# Side-chain changes in a minibinder against the antitoxin HicB

The site on the bacterial antitoxin HicB posed a mixed chemical problem. Its many carboxylates, which are costly to strip of water, lay among aliphatic and aromatic side chains and beside a polar loop. A 76-residue helical minibinder had to meet all of these with one surface.

Target sequence: MRISKMTRRRGREPKIMVAEALLTVLLAKDNGHYCAKCPELDLVTELPTADAALEDLIEAIRDYAKEYLQDRDRYAISPNRAHHAPYIEAIAACKTDWELRTLIEIKHGLVHV

Starting binder sequence: MTLEERINGLDYRVRRLFEKANLSPEKREIFEKLVEKKLQELEDELKNSGEPEAAIRDIISNHLFIFMMAVARKLQ

Predicted complex (target, then binder):
Amino acid sequence: MRISKMTRRRGREPKIMVAEALLTVLLAKDNGHYCAKCPELDLVTELPTADAALEDLIEAIRDYAKEYLQDRDRYAISPNRAHHAPYIEAIAACKTDWELRTLIEIKHGLVHV
Amino acid sequence: MTLEERINGLDYRVRRLFEKANLSPEKREIFEKLVEKKLQELEDELKNSGEPEAAIRDIISNHLFIFMMAVARKLQ
């Protein structure tokens, strides 16, 4: 008689919690290149592959937050960028690359010409 | 002022693109000449606009960024 009642697993799958993203990355193919755009920060990168465009945009987001904080006075009076300050503070509060990426939702889009 | 100094006075994404454009030395020279010409045209168009300096800087930054992307794509 085979013992089929014994099971070594008593847990269940880990619960995965999804927070609402603070930032958006729009990825689209544009005439042989891939465009990655973060509309909340008005940042755009463009490279030959989608992965490269995305990674370059994430680097730009980190570097922009650093520059913004180092030069707050210039950005505070900018009509186009002054409102980025709350996003910048949230990005700066991230301690790891993982935390930053949890603030980001990636969407695939179409480039409208 | 040098072109680099003028670019550094604009917003982050303009400076980033200017620094990261991956072009051969010959194409880099062409790129910089075209960027400088466009920047001068934008400054000339807006010098009597009556807008605050920060607003002028933002307008220039937006137009120059789009121009730089287009030129860099063509030169690659």

All structures and all gains or losses in binding were computed, and none was checked by experiment. Each trial altered the current lead, initially the starting design, and its changes were carried forward only if the variant ranked better.

## Trial 1: Q76H

Histidine replaced the binder's C-terminal Q76, which only grazed target H33. Predicted affinity fell sharply. The variant could not be placed reliably on the target, a loss that so marginal a contact did not explain.

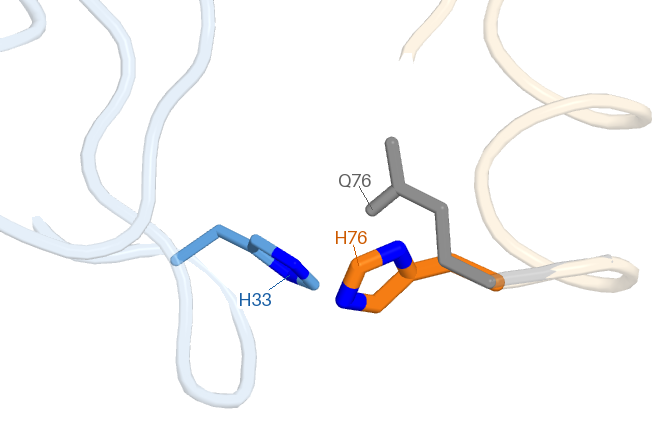
Q76H overlaid on the earlier pose near target H33, with the old side chain gray, the new one orange and target residues blue. Only one of the repeated predictions is pictured each time, with dashes for its possible hydrogen bonds; a bond that most other predictions lack is treated as absent in the text.

## Trial 2: Y12R

Binder Y12, in helix 2, lay against target L43, D63, Y64 and E67 and was changed to arginine. The variant ranked far worse, with no dependable binding mode. Despite the nearby acids, a flexible cation apparently could not substitute for the ring's packing.

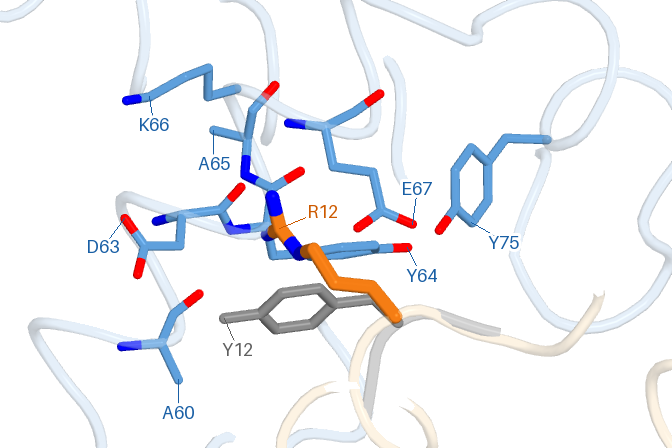
Y12R overlaid on the earlier pose near target D63, Y64 and E67.

## Trial 3: D58T

Threonine replaced D58 in binder helix 4, which hydrogen-bonded to target S78 and the backbone of N80 while resting against N80. The modelled interaction became much weaker and its geometry uncertain. A single hydroxyl probably could not engage this loop as the carboxylate had.

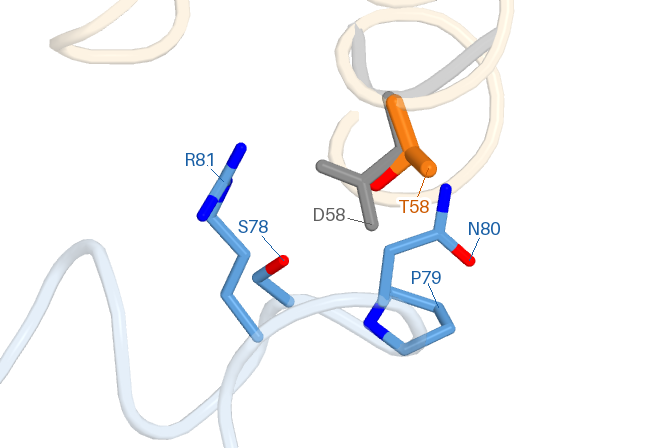
D58T overlaid on the earlier pose beside target S78, P79, N80 and R81.

## Trial 4: A54D

Binder A54, whose methyl group met target I77 from helix 4, became aspartate. A large fall in predicted affinity followed, and no convincing complex emerged. The likely cost was desolvating a larger, charged group against a hydrocarbon side chain.

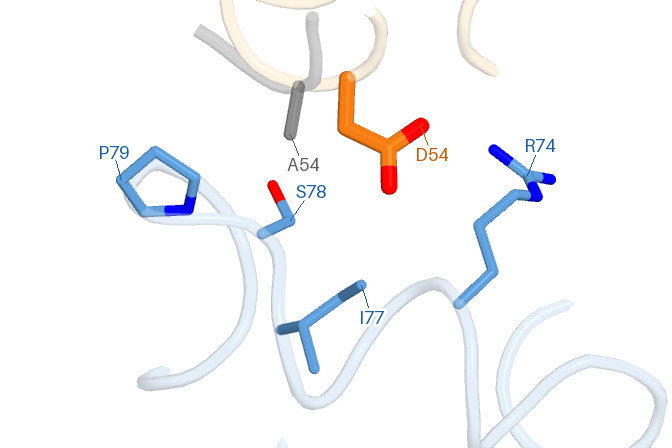
A54D with target R74, I77, S78 and P79.

## Trial 5: R73H

R73 in binder helix 4 formed salt bridges with target D30 and E46. With histidine there, the design ranked far worse and lacked a trustworthy pose. Shorter and mostly neutral, histidine presumably could not bridge these acids.

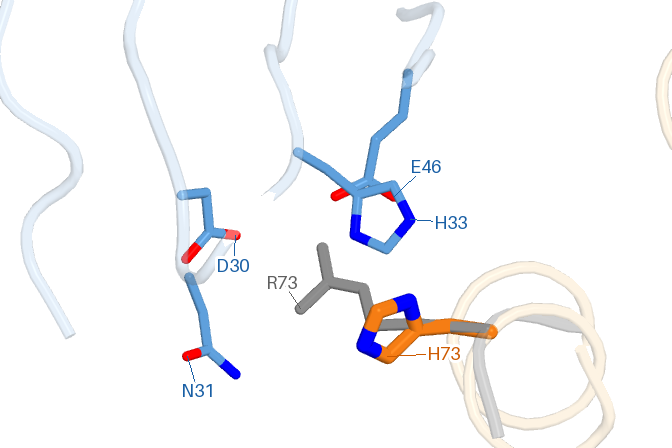
R73H overlaid on the earlier pose near target D30, H33 and E46.

## Trial 6: Y12V and K20Y

Two changes were combined in binder helix 2. Valine replaced Y12, which contacted target L43, D63, Y64 and E67, and tyrosine replaced K20, which paired with target D56 and E59. Predicted affinity dropped steeply, leaving the binder's placement unresolved. Lost ring packing, lost charge pairing or both may have been responsible.

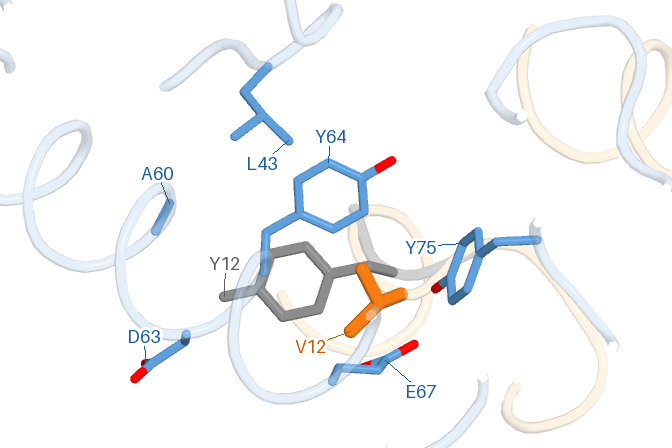
Y12V overlaid on the earlier pose among target L43, D63, Y64 and E67.

## Trial 7: D11I

Isoleucine replaced D11, a binder loop residue that lay against target R81 and formed a salt bridge with it. The modelled interaction weakened greatly, and new contacts could not be assigned. Removing the acid may also have left the repulsion between target R81 and nearby binder R13 uncompensated.

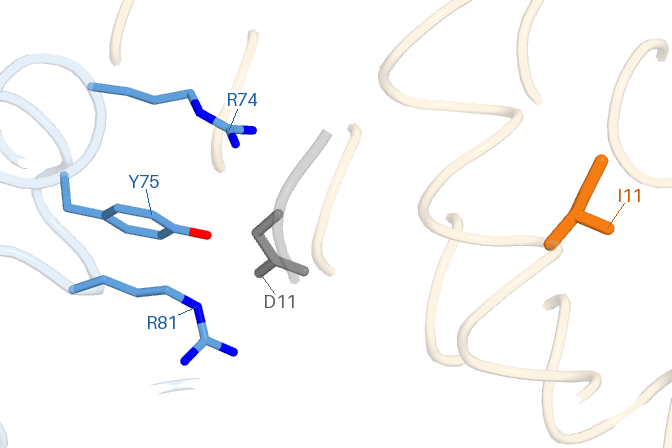
D11I overlaid on the earlier pose near target R74, Y75 and R81.

## Trial 8: I56Y

I56 in binder helix 4, which had no persistent target contact, became tyrosine. This variant ranked far worse and had no well-defined pose. Interface contacts offered no explanation, although the larger ring may have disturbed the binder's own packing.

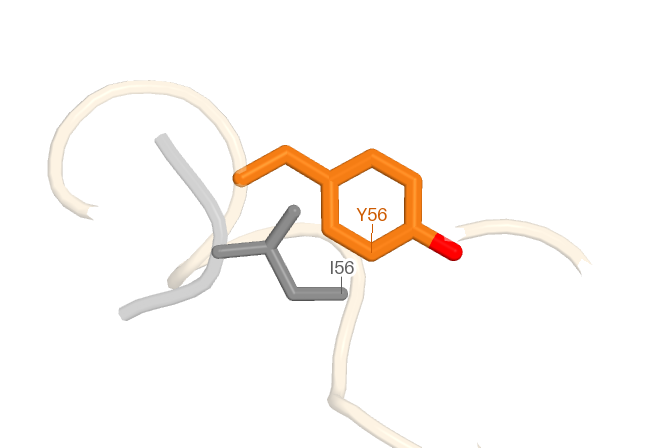
I56Y, with no target residue near enough to draw.

## Trial 9: Y12F

Phenylalanine removed only the hydroxyl of binder Y12, the ring set against target L43, D63, Y64 and E67. Predicted affinity rose, and the variant became the current lead. F12 kept those partners and also reached target A60. The ring plausibly fitted more comfortably without a polar group to accommodate.

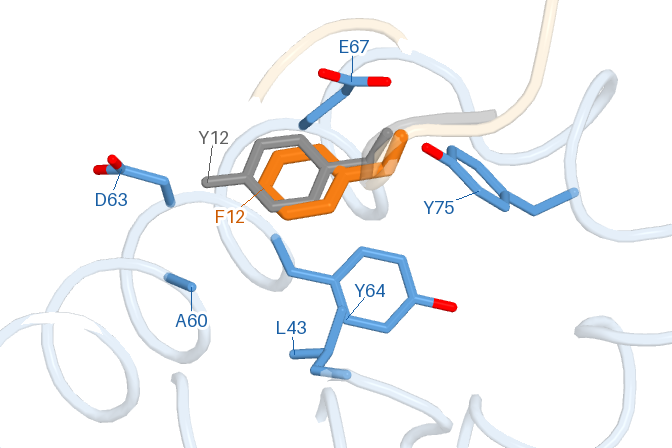
Y12F among target L43, A60, D63, Y64 and E67.

## Trial 10: D58P

Proline replaced binder D58, the hydrogen-bonding partner of target S78 and N80. The modelled interaction was much weaker than that of the current lead, with no reliable arrangement of the two chains. As with threonine, losing the carboxylate was a likely cause, and proline may also have strained helix 4.

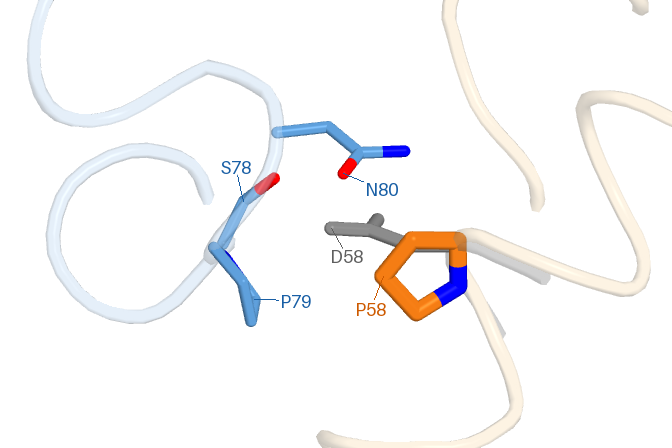
D58P overlaid on the earlier pose beside target S78, P79 and N80.

## Trial 11: F12L

Binder F12, in contact with target L43, A60, D63, Y64 and E67, became leucine. The design ranked far worse and could not be positioned with confidence. Hydrophobicity alone seemed insufficient, since leucine lacks the broad, flat face of a ring.

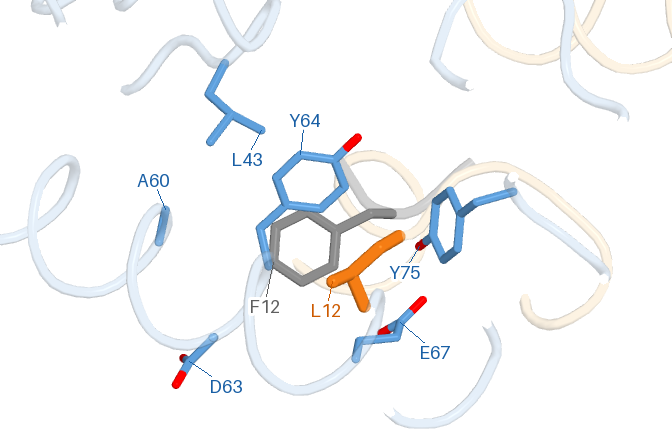
F12L overlaid on the earlier pose among target L43, A60, D63, Y64 and E67.

## Trial 12: F65R

Arginine replaced F65 in binder helix 4, which covered V44 on a target strand. Predicted affinity fell by a wide margin, and the binding mode became uncertain. Valine offers nothing to pair with a charge, so the change probably sacrificed nonpolar contact without compensation.

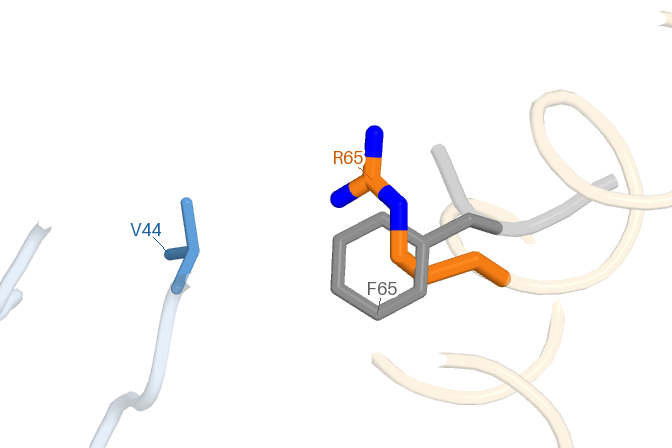
F65R beside target V44.

## Trial 13: F12V

Valine alone was substituted for binder F12, the ring adjoining target L43, A60, D63, Y64 and E67. The modelled interaction weakened markedly, yielding no credible pose. Consistent with the leucine result, a small branched side chain probably covered too little of this surface.

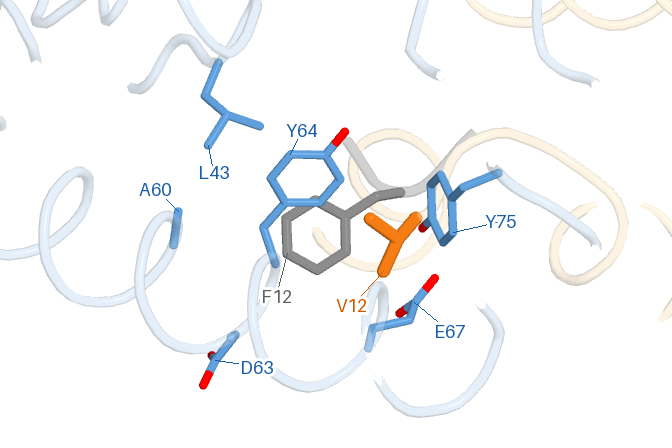
F12V overlaid on the earlier pose among target L43, A60, D63, Y64 and E67.

## Trial 14: K37E

Glutamate reversed the charge of K37 in binder helix 3, a residue without lasting target contact. The variant ranked better and became the current lead, carrying Y12F and K37E. E37 made no lasting contact either, so the interface did not explain the gain. Altered charge balance within the binder was one possibility.

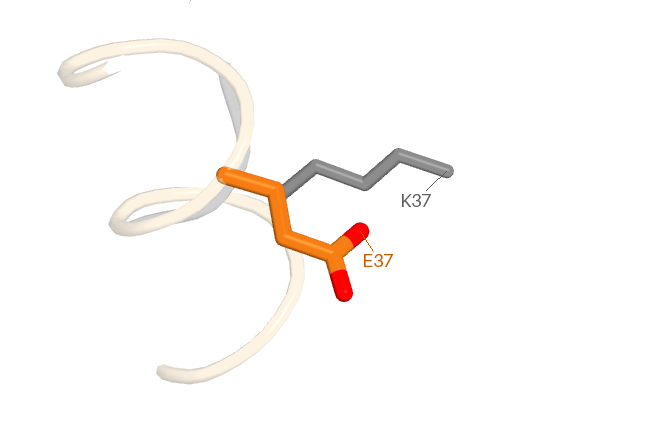
K37E, with no target residue near enough to draw.

## Trial 15: R73M

Methionine replaced binder R73, the salt-bridge partner of target D30 and E46. Predicted affinity fell heavily, and arginine was retained. M73 still lay against target E46, but both salt bridges were gone. Together with the histidine result, this suggested that the position needed positive charge as well as reach.

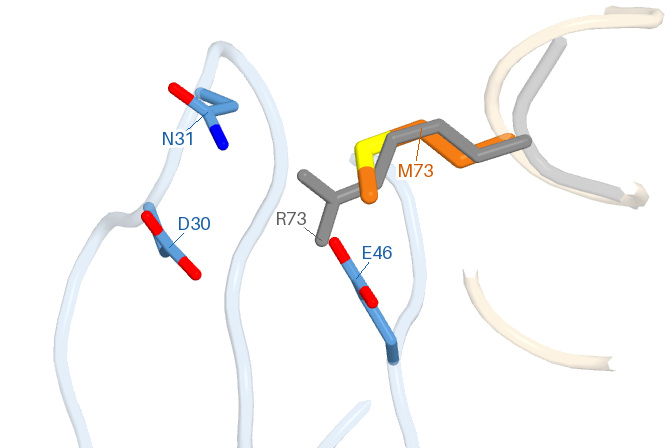
R73M with target D30, N31 and E46.

## Trial 16: L46V and I66P

Valine replaced L46 in binder helix 3, and proline replaced I66 in helix 4; neither original residue consistently touched the target. The modelled interaction got stronger, and both changes were kept.

The new residues also lacked steady target contacts, but the interface shifted elsewhere. Binder N62 gained a hydrogen bond to target N80, and binder R73 came against target H33. Binder G9 lost its backbone hydrogen bond to target R74, and binder F12 lost contact with target A60. Proline often bends helices and may have repositioned helix 4, but neither change was tested alone, so neither could be credited.

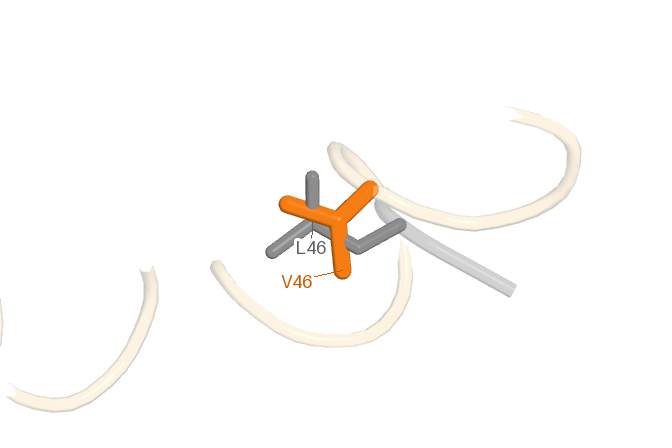
L46V, with no target residue near enough to draw.

## The design carrying Y12F, K37E, L46V and I66P

The best design overall combined these four changes and ranked far better than the start, with a confidently predicted interface.

Final binder sequence: MTLEERINGLDFRVRRLFEKANLSPEKREIFEKLVEEKLQELEDEVKNSGEPEAAIRDIISNHLFPFMMAVARKLQ

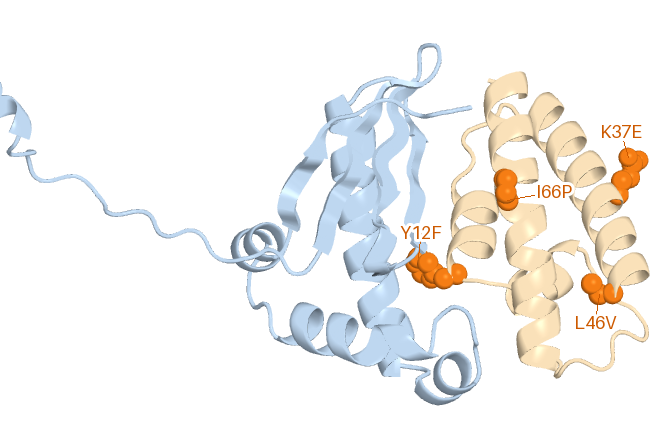
The whole final complex, with the target pale blue, the binder pale orange and side chains that differ from the start as orange spheres.

## What HicB asked of a binder

The predictions favored an aromatic ring at binder position 12 against target L43, D63, Y64 and E67, with phenylalanine ahead of tyrosine. They also favored nonpolar side chains opposite the target's aliphatic residues, with the small binder A54 on target I77 and binder F65 on target V44.

The preferred charges were locally matched: binder R73 with target D30 and E46, binder D11 with target R81, and the binder D58 carboxylate with target S78 and N80. Binder R13, R15, R16 and K20 formed further modelled salt bridges across target D42, D56, E59 and E67, although none was varied alone.

The predictions argued against nonaromatic residues at binder position 12, charges on the nonpolar contacts at 54 and 65, and removal of the charges at 11, 58 and 73. They also disfavored tyrosine at 56 and histidine at 76. Changes with little or no target contact moved predicted affinity in both directions, so such positions could not be assumed neutral.